Mutations in a minibinder against an Aha1-like protein from Kiloniella

The starting design is a helical minibinder of 94 residues. It lies against a helix, a loop and neighbouring strands of its target, the Activator of Hsp90 ATPase homologue 1/2-like C-terminal domain-containing protein from Kiloniella. All structures and binding outcomes described here are computed, not measured.

Target sequence: MEQAEFTLVIERVFDAPREQVWKAWTDRDIRMQWLSPKDFSVRQDDGRICAGHEYKACMISSAGKESRYAGEYREVKEPEKLVFTHTWQNDTCGVPYIETLCTVLLEETVDGKTKMIFTQAGLRSADARRSHNGGWSECFDKLQAVV

Starting design: MKKEKDDENYVENEESRKEDKEDFEEALEELFEYLEEVKENLEKYTVEDIKEAYLTFKNDWPFYYAKNPKEVEELEKMVKELLKEVKELKKKLQ

Structure prediction before any mutation:
């Protein structure tokens, strides 16, 4: 019986230099323009990006529903690698969400663009992987618009 | 030898997103049906059974969870009440 763990992988090529894509991930004001799915906005209480630093964020639906998440930056290797944990926080029933691990890898392409490989490990089902693929993909569509 | 690109990394079209929404709604209905079964048969279930079902649903669908606030509030109220009722029943049977 295989482990009940699924990894999401998303590859994208952005029409922007690697430094710009890195800045879009690491600059709080830029990140707040794109780090939410379609028809959501996002707030983040702390924008400091360094290994060992905890973060808290909240995405807000068009209906005003807040979905909080939090994690810890595990590795910050400018301009090419960002690793952080991600756990949804909104639970009133005493049953916490599962922590996952996200990795962002950025490579320069030969034509001066940026290839991003995003992974999220620790998802518990194929449905979770598919739904997170949808959510992150909508974020990355918005990322292209700000770089 | 160059490996073929994995189609799972491809951003799907609008029809694929409709399918995901329909799958979420079906999963939510199935969870409510399960919780009704629990409500009608409290002695058959544990706190852990209820928590596991809720945890699985919650981790599968966090974005749709956020997009459907009325259903989520109803779900959470029902989960809280059933956890309380099963816990209380277990104490009486001890």
């Amino acid at each position: 019986m295989e482990q009940a763990e699924f990894t999401l992988v998303i590859e994208r090529v952005f029409d922007a230099p690697r430094e710009q894509v890195w800045k879009a991930w690491t600059d709080r004001d830029i990140r707040m323009q794109w780090l939410s799915p379609k028809d959501f906005s996002v707030r983040q209480d702390d924008g400091r990006i360094c290994a060992g630093h905890e973060y808290k964020a909240c995405m807000i639906s068009s209906a005003g529903k807040e979905s909080r998440y939090a994690g810890e930056y595990r590795e910050v290797k400018e301009p090419e690698k960002l690793v952080f944990t991600h756990t949804w926080q909104n639970d009133t029933c005493g049953v916490p969400y599962i922590e996952t691990l996200c990795t962002v890898l950025l490579e320069e392409t030969v034509d001066g663009k940026t290839k991003m490989i995003f992974t999220q490990a620790g998802l518990r089902s194929a449905d979770a992987r598919r739904s997170h693929n949808g959510g992150w993909s909508e974020c990355f569509d918005k990322l292209q618009a700000v770089v | 030898m160059k490996k073929e690109k994995d189609d799972e990394n491809y951003v799907e079209n609008e029809e694929s997103r409709k399918e995901d929404k329909e799958d979420f709604e079906e999963a939510l209905e199935e969870l409510f049906e399960y919780l009704e079964e629990v409500k009608e048969n409290l002695e058959k279930y544990t706190v852990e059974d209820i928590k596991e079902a809720y945890l699985t649903f919650k981790n599968d669908w966090p974005f749709y969870y956020a997009k459907n606030p009325k259903e989520v509030e109803e779900l959470e109220k029902m989960v809280k009440e059933l956890l309380k009722e099963v816990k209380e029943l277990k104490k009486k049977l001890q």

The binder's first helix meets the target helix through salt bridges, from Arg17 to Glu138 and Asp141, and from Asp20 and Asp23 to Arg130. Its second and fourth helices rest on the target loop running from Asp91 to Ile98. Binder Asp60 and Trp61 sit at the start of the target helix, while the third helix, with Pro62, Phe63, Ala66 and Lys67, covers a largely nonpolar surface that includes target Phe40, Met59 and Trp88. Each candidate is made from, and compared with, the best design so far, called the parent.

(1) The candidate combines Y10H and D60K. Binder Tyr10, in a loop, only grazes target Asn133. Asp60, at the end of the second helix, hydrogen-bonds to target Ser125, bonds through its backbone to Ser131, and lies against Asp127 despite their like charge. Predicted binding with this pair worsens greatly, and the parent is kept. The candidate cannot be placed reliably on the target. Lysine might seem a natural partner for Asp127, but any such attraction evidently fails to compensate. Position 60 is the likelier cause, given its closer involvement, although the two mutations are not separated.

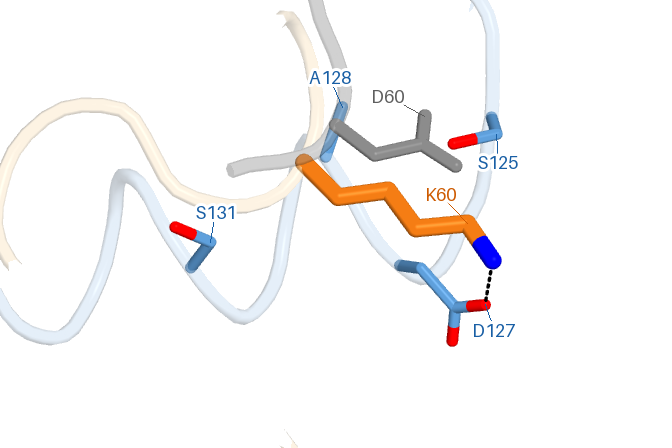
D60K beside target Ser125, Asp127, Ala128 and Ser131, with the old side chain in gray, the new one in orange and target residues in blue. Dashes in these pictures mark polar contacts in a single prediction; the description keeps to bonds found in a majority of the models.

(2) D60L alone replaces the same aspartate, the partner of target Ser125 and Ser131, with a nonpolar residue of similar size. Modelled binding of the target deteriorates, and the mutation is dropped. Again no dependable pose emerges. Both leucine and lysine remove the like charge near Asp127, yet neither can accept a side-chain hydrogen bond. This suggests that the short aspartate's polar fit at the start of the target helix outweighs the repulsion.

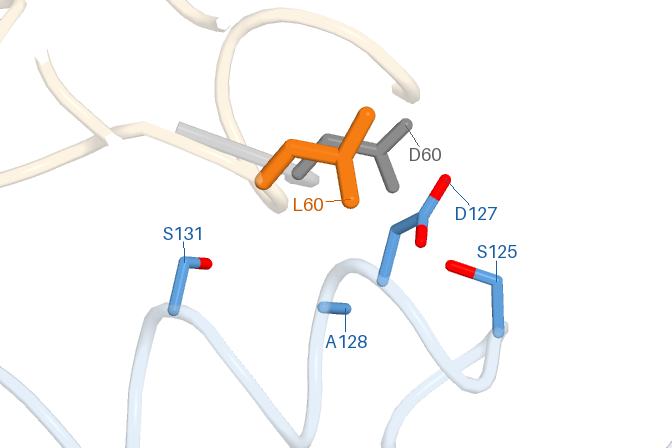
D60L with target Ser125, Asp127, Ala128 and Ser131.

(3) F63N changes a residue in the binder's third helix whose ring packs among target Pro37, Met59, Trp88, His132 and Gly135. Predicted binding deteriorates sharply against the parent, which stays in place. The position of the binder becomes uncertain. A small, polar amide probably leaves this mostly hydrophobic pocket unfilled and is costly to bury there.

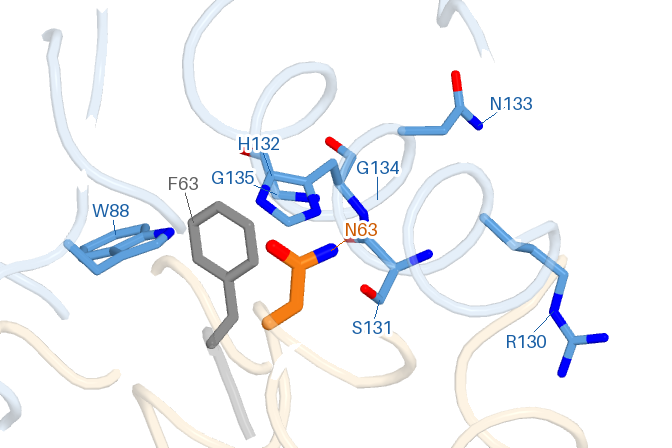
F63N, overlaid on the parent's pose, with target Trp88 and the stretch from Arg130 to Gly135.

(4) D20L falls in the binder's first helix, where Asp20 lies against target Arg130 and forms a salt bridge with it. With this mutation, the target is expected to be held more tightly, and the candidate becomes the parent. Leu20 keeps the packing on Arg130 and also reaches Ser131. An arginine offers a hydrocarbon stem as well as a charge, and covering that stem may be worth more than the ion pair, particularly as binder Asp23 is also placed to pair with Arg130.

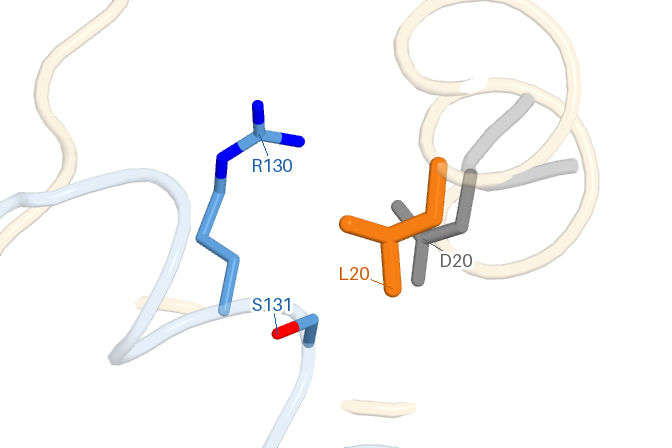
D20L with target Arg130 and Ser131.

(5) A66R puts a long, charged side chain in the binder's third helix, where the alanine methyl rests on target Phe40. The prediction is a severely impaired binder, and the mutation is discarded. No trustworthy arrangement of the complex is found. The helix probably passes too close to the target strands to accommodate arginine, and the aromatic contact may also be better served by a nonpolar group.

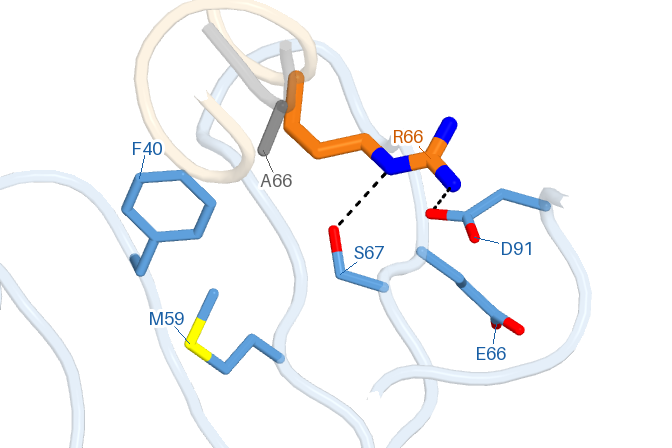
A66R near target Phe40, Met59, Glu66, Ser67 and Asp91.

(6) E12W lies in the loop before the binder's first helix, where Glu12 touches target Ser137. The mutation strengthens predicted binding and is carried forward. Trp12 spreads over target Gly134, Ser137 and Glu138, and hydrogen-bonds to Glu138. Glycine leaves an open patch on the target helix that suits a flat ring, which likely explains part of the gain. Removing a negative charge near Glu138 may also help.

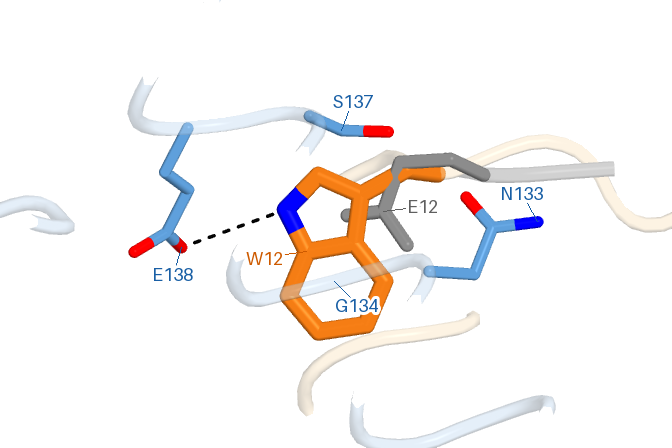
E12W with target Asn133, Gly134, Ser137 and Glu138.

(7) D49E and L55Q both lie in the binder's second helix. Asp49 has no persistent contact with the target, whereas Leu55 packs against target Val95. Computed binding with the pair improves, and both mutations enter the parent. Glu49 likewise makes no lasting contact. Gln55 still meets Val95, touches Ile98 and hydrogen-bonds to the backbone of Pro96. A loop exposes backbone groups that an amide can satisfy and leucine cannot, so L55Q is the more plausible contributor, though it is not tested alone.

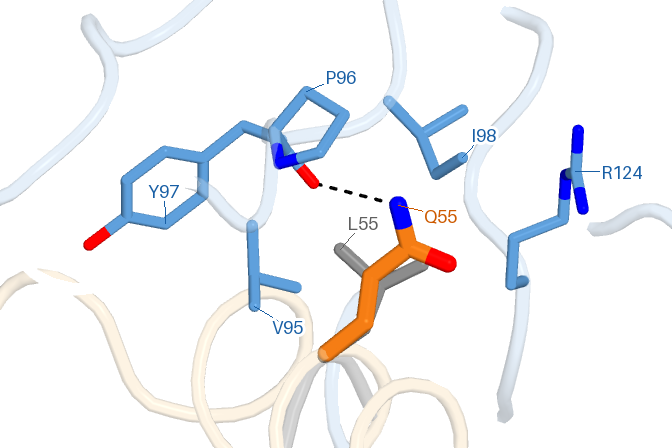
L55Q with target Val95, Pro96, Tyr97, Ile98 and Arg124.

(8) D6Y alters the binder's N-terminal loop, where Asp6 forms a salt bridge with target Arg129. Predicted binding of the target remains comparable, so the parent is unchanged. Tyr6 only brushes Arg129. The lost ion pair appears to matter little, as is common at the exposed edge of an interface.

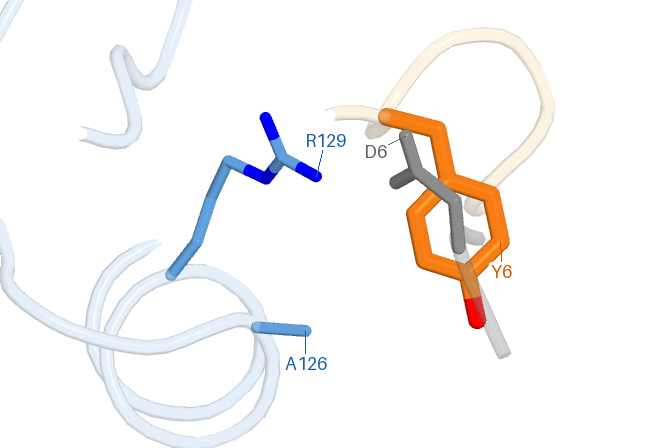
D6Y with target Ala126 and Arg129, the parent binder overlaid on the candidate's pose.

(9) The candidate pairs D7I with F63S. Binder Asp7, in the N-terminal loop, makes only glancing contact with target Arg129 and Arg130. Phe63 occupies the pocket lined by target Pro37, Met59, Trp88, Ser131, His132 and Gly135. Modelled binding falls far below that of the parent, and neither mutation is kept. The binder has no well-defined placement. Serine would leave most of the pocket empty, and the result with F63N suggests that this could suffice, although a contribution from D7I cannot be excluded.

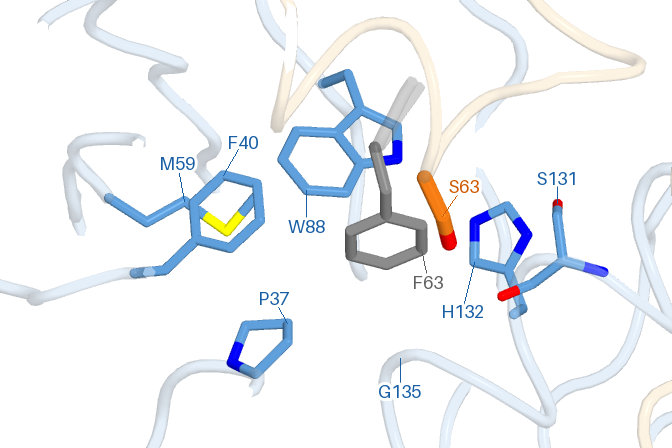
F63S, overlaid on the parent's pose, among target Pro37, Phe40, Met59, Trp88, His132 and Gly135.

(10) Y65I and K80E are made together. Tyr65, in the binder's third helix, just reaches target Tyr97. Lys80, in the fourth, hydrogen-bonds to target Thr92 and packs on Thr92 and Cys93. With both adopted, the target is predicted to be held more tightly, and this candidate becomes the parent. Ile65 remains marginal to Tyr97, and Glu80 only skims Cys93. Elsewhere, binder Trp61 gains packing on target Ser131, while binder Glu76 loses its hydrogen bond to Thr92 and its contact with Cys93. These changes do not explain the improvement, and neither mutation can be credited alone.

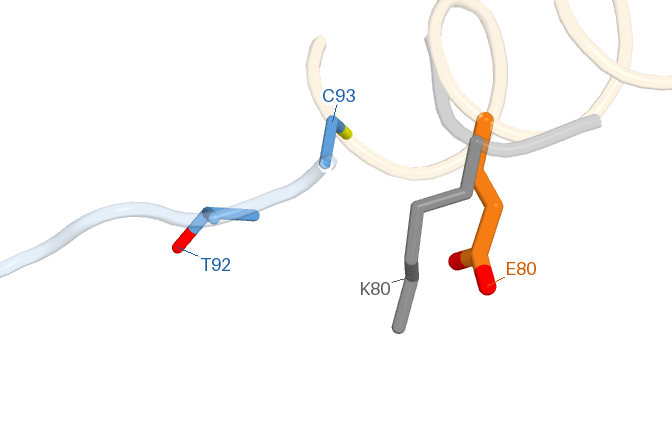
K80E with target Thr92 and Cys93.

(11) The candidate carries E19D and F63Q. Glu19, in the binder's first helix, lightly touches target Arg130, and Phe63 sits in its pocket beside target Met59, Trp88 and His132. The computed verdict is a greatly impaired binder, and the parent is retained. The prediction does not settle on a credible complex. Glutamine is longer than asparagine or serine but still lacks a broad nonpolar face. E19D is not isolated, but the similar outcomes of all three polar replacements point to the loss of the Phe63 ring.

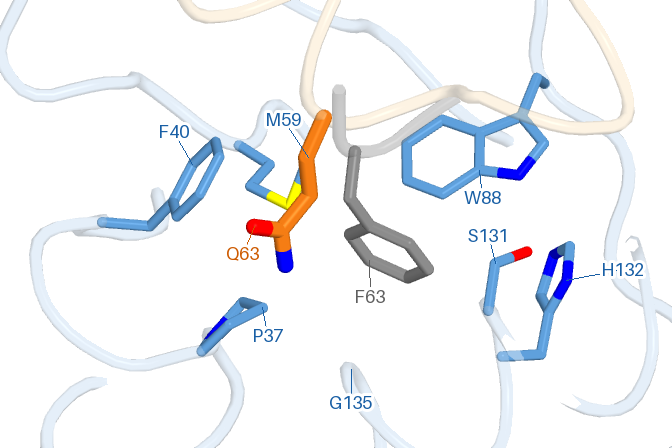
F63Q, overlaid on the parent's pose, among target Pro37, Phe40, Met59, Trp88, His132 and Gly135.

(12) E80R restores a positive charge in the binder's fourth helix, where Glu80 has only faint contact with target Cys93. The mutation leaves predicted binding essentially as it is and is not adopted. Arg80 hydrogen-bonds to Thr92 and packs on Cys93. Binder Glu76 regains the same kinds of contact but loses its packing on Thr92, and binder Lys58 exchanges a hydrogen bond to the backbone of target Asn90 for a salt bridge with Asp91. Contacts along this loop seem to be interchangeable, and the charge at position 80 appears unimportant.

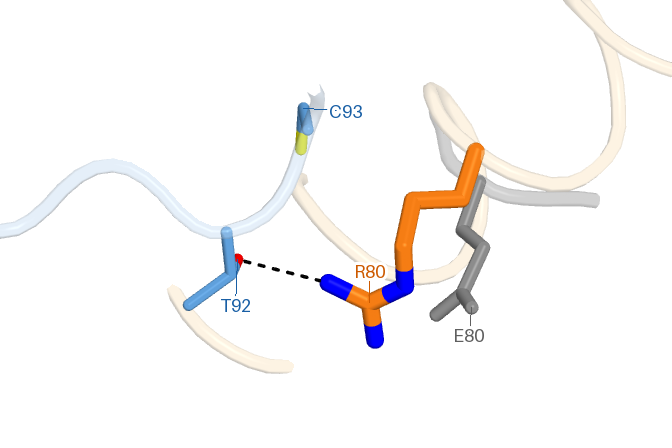
E80R with target Thr92 and Cys93.

(13) L20M replaces the first-helix leucine that packs on target Arg130 and Ser131. Expected binding with L20M holds, and the parent keeps leucine. Met20 covers the same residues. In the binder's N-terminal loop, Asp6 comes to touch target Ala126 and Asp7 loses a salt bridge with Arg129. Together with D20L, this suggests that the site favors a medium-sized hydrophobic side chain without demanding one exact shape.

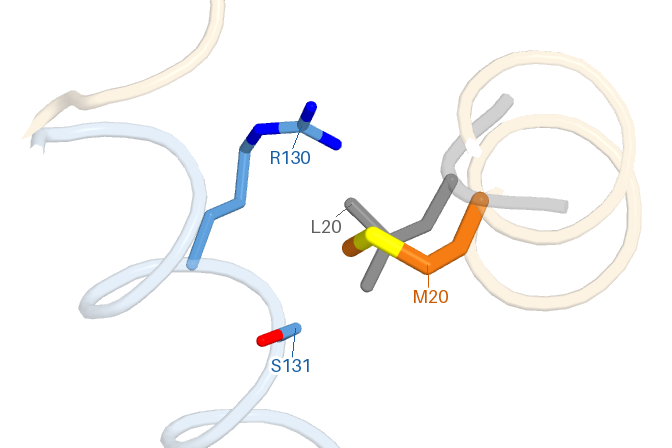
L20M with target Arg130 and Ser131.

(14) The candidate combines K58V and A66L. Lys58, in the binder's second helix, hydrogen-bonds to the backbone of target Asn90 and Val95 and lies against Tyr97. Ala66 rests on target Phe40. Predicted binding of the target deteriorates, and both mutations are set aside. Val58 keeps the Tyr97 contact, now shared with binder Asn59, but cannot make the hydrogen bonds. Leu66 touches target Ser67 as well as Phe40. The loss may reflect the missing bonds, crowding at position 66 as suspected for arginine, or both.

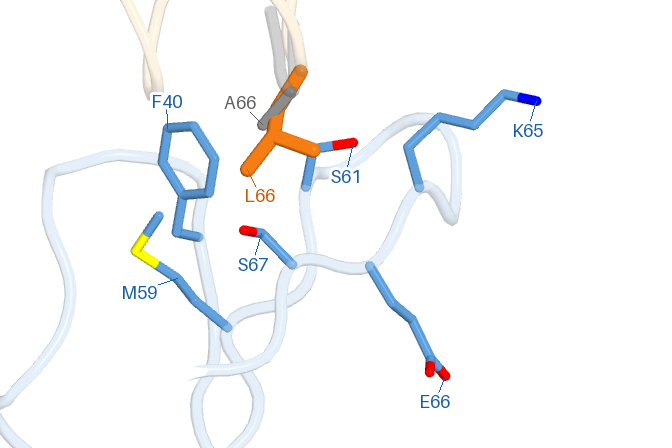
A66L with target Phe40, Met59, Ser61, Lys65, Glu66 and Ser67.

(15) The candidate combines W61Y and I65A. Trp61, in the turn between the binder's second and third helices, packs on target Asp127 and Ser131, while Ile65 is in slight contact with target Tyr97. Modelled binding holds steady against the parent, which is retained. Tyr61 packs on Asp127 and hydrogen-bonds to it but leaves Ser131, and Ala65 has no consistent contact. Binder Asn59 and Glu76 gain packing on target Tyr97 and Cys93, respectively, while binder Asp23 approaches the like-charged Asp127. The gains and losses may simply balance.

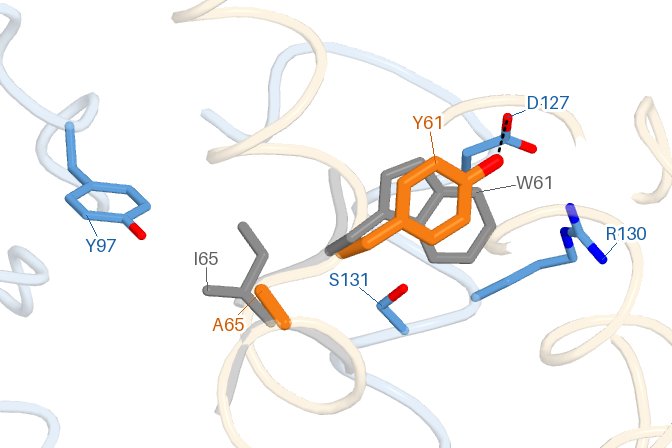
W61Y and I65A with target Tyr97, Asp127, Arg130 and Ser131.

The best design overall is candidate 10, which carries E12W, D20L, D49E, L55Q, Y65I and K80E. Its interface is modelled with confidence, and its predicted binding is far better than that of the starting design.

Final design: MKKEKDDENYVWNEESRKELKEDFEEALEELFEYLEEVKENLEKYTVEEIKEAYQTFKNDWPFYIAKNPKEVEELEKMVEELLKEVKELKKKLQ

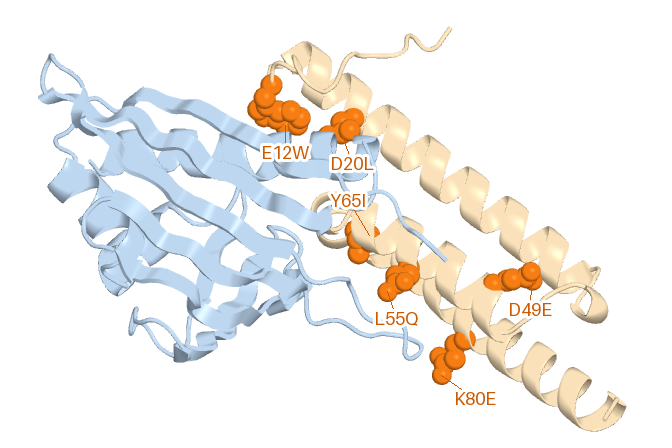
The whole final complex, with the target in pale blue, the binder in pale orange and side chains that differ from the start as orange spheres.

The predictions favor a binder that fills the pocket around target Met59, Trp88 and His132 with a large hydrophobic ring, as Phe63 does, and keeps aspartate at position 60 beside target Ser125. Alanine at position 66 appears to suit the close approach to target Phe40. Along the target helix, they favor added nonpolar cover: leucine or methionine at binder position 20 over Arg130 and Ser131, and tryptophan at position 12 over Gly134, Ser137 and Glu138. The target loop seems to suit side chains that both pack and donate hydrogen bonds to its backbone, such as binder Gln55 and Lys58, although that evidence comes from paired mutations. Binder positions 6, 65 and 80 look tolerant, and tyrosine appears acceptable at 61. The changes to avoid are polar residues at 63, bulky residues at 66, and replacing Asp60 merely to relieve its like charge with target Asp127.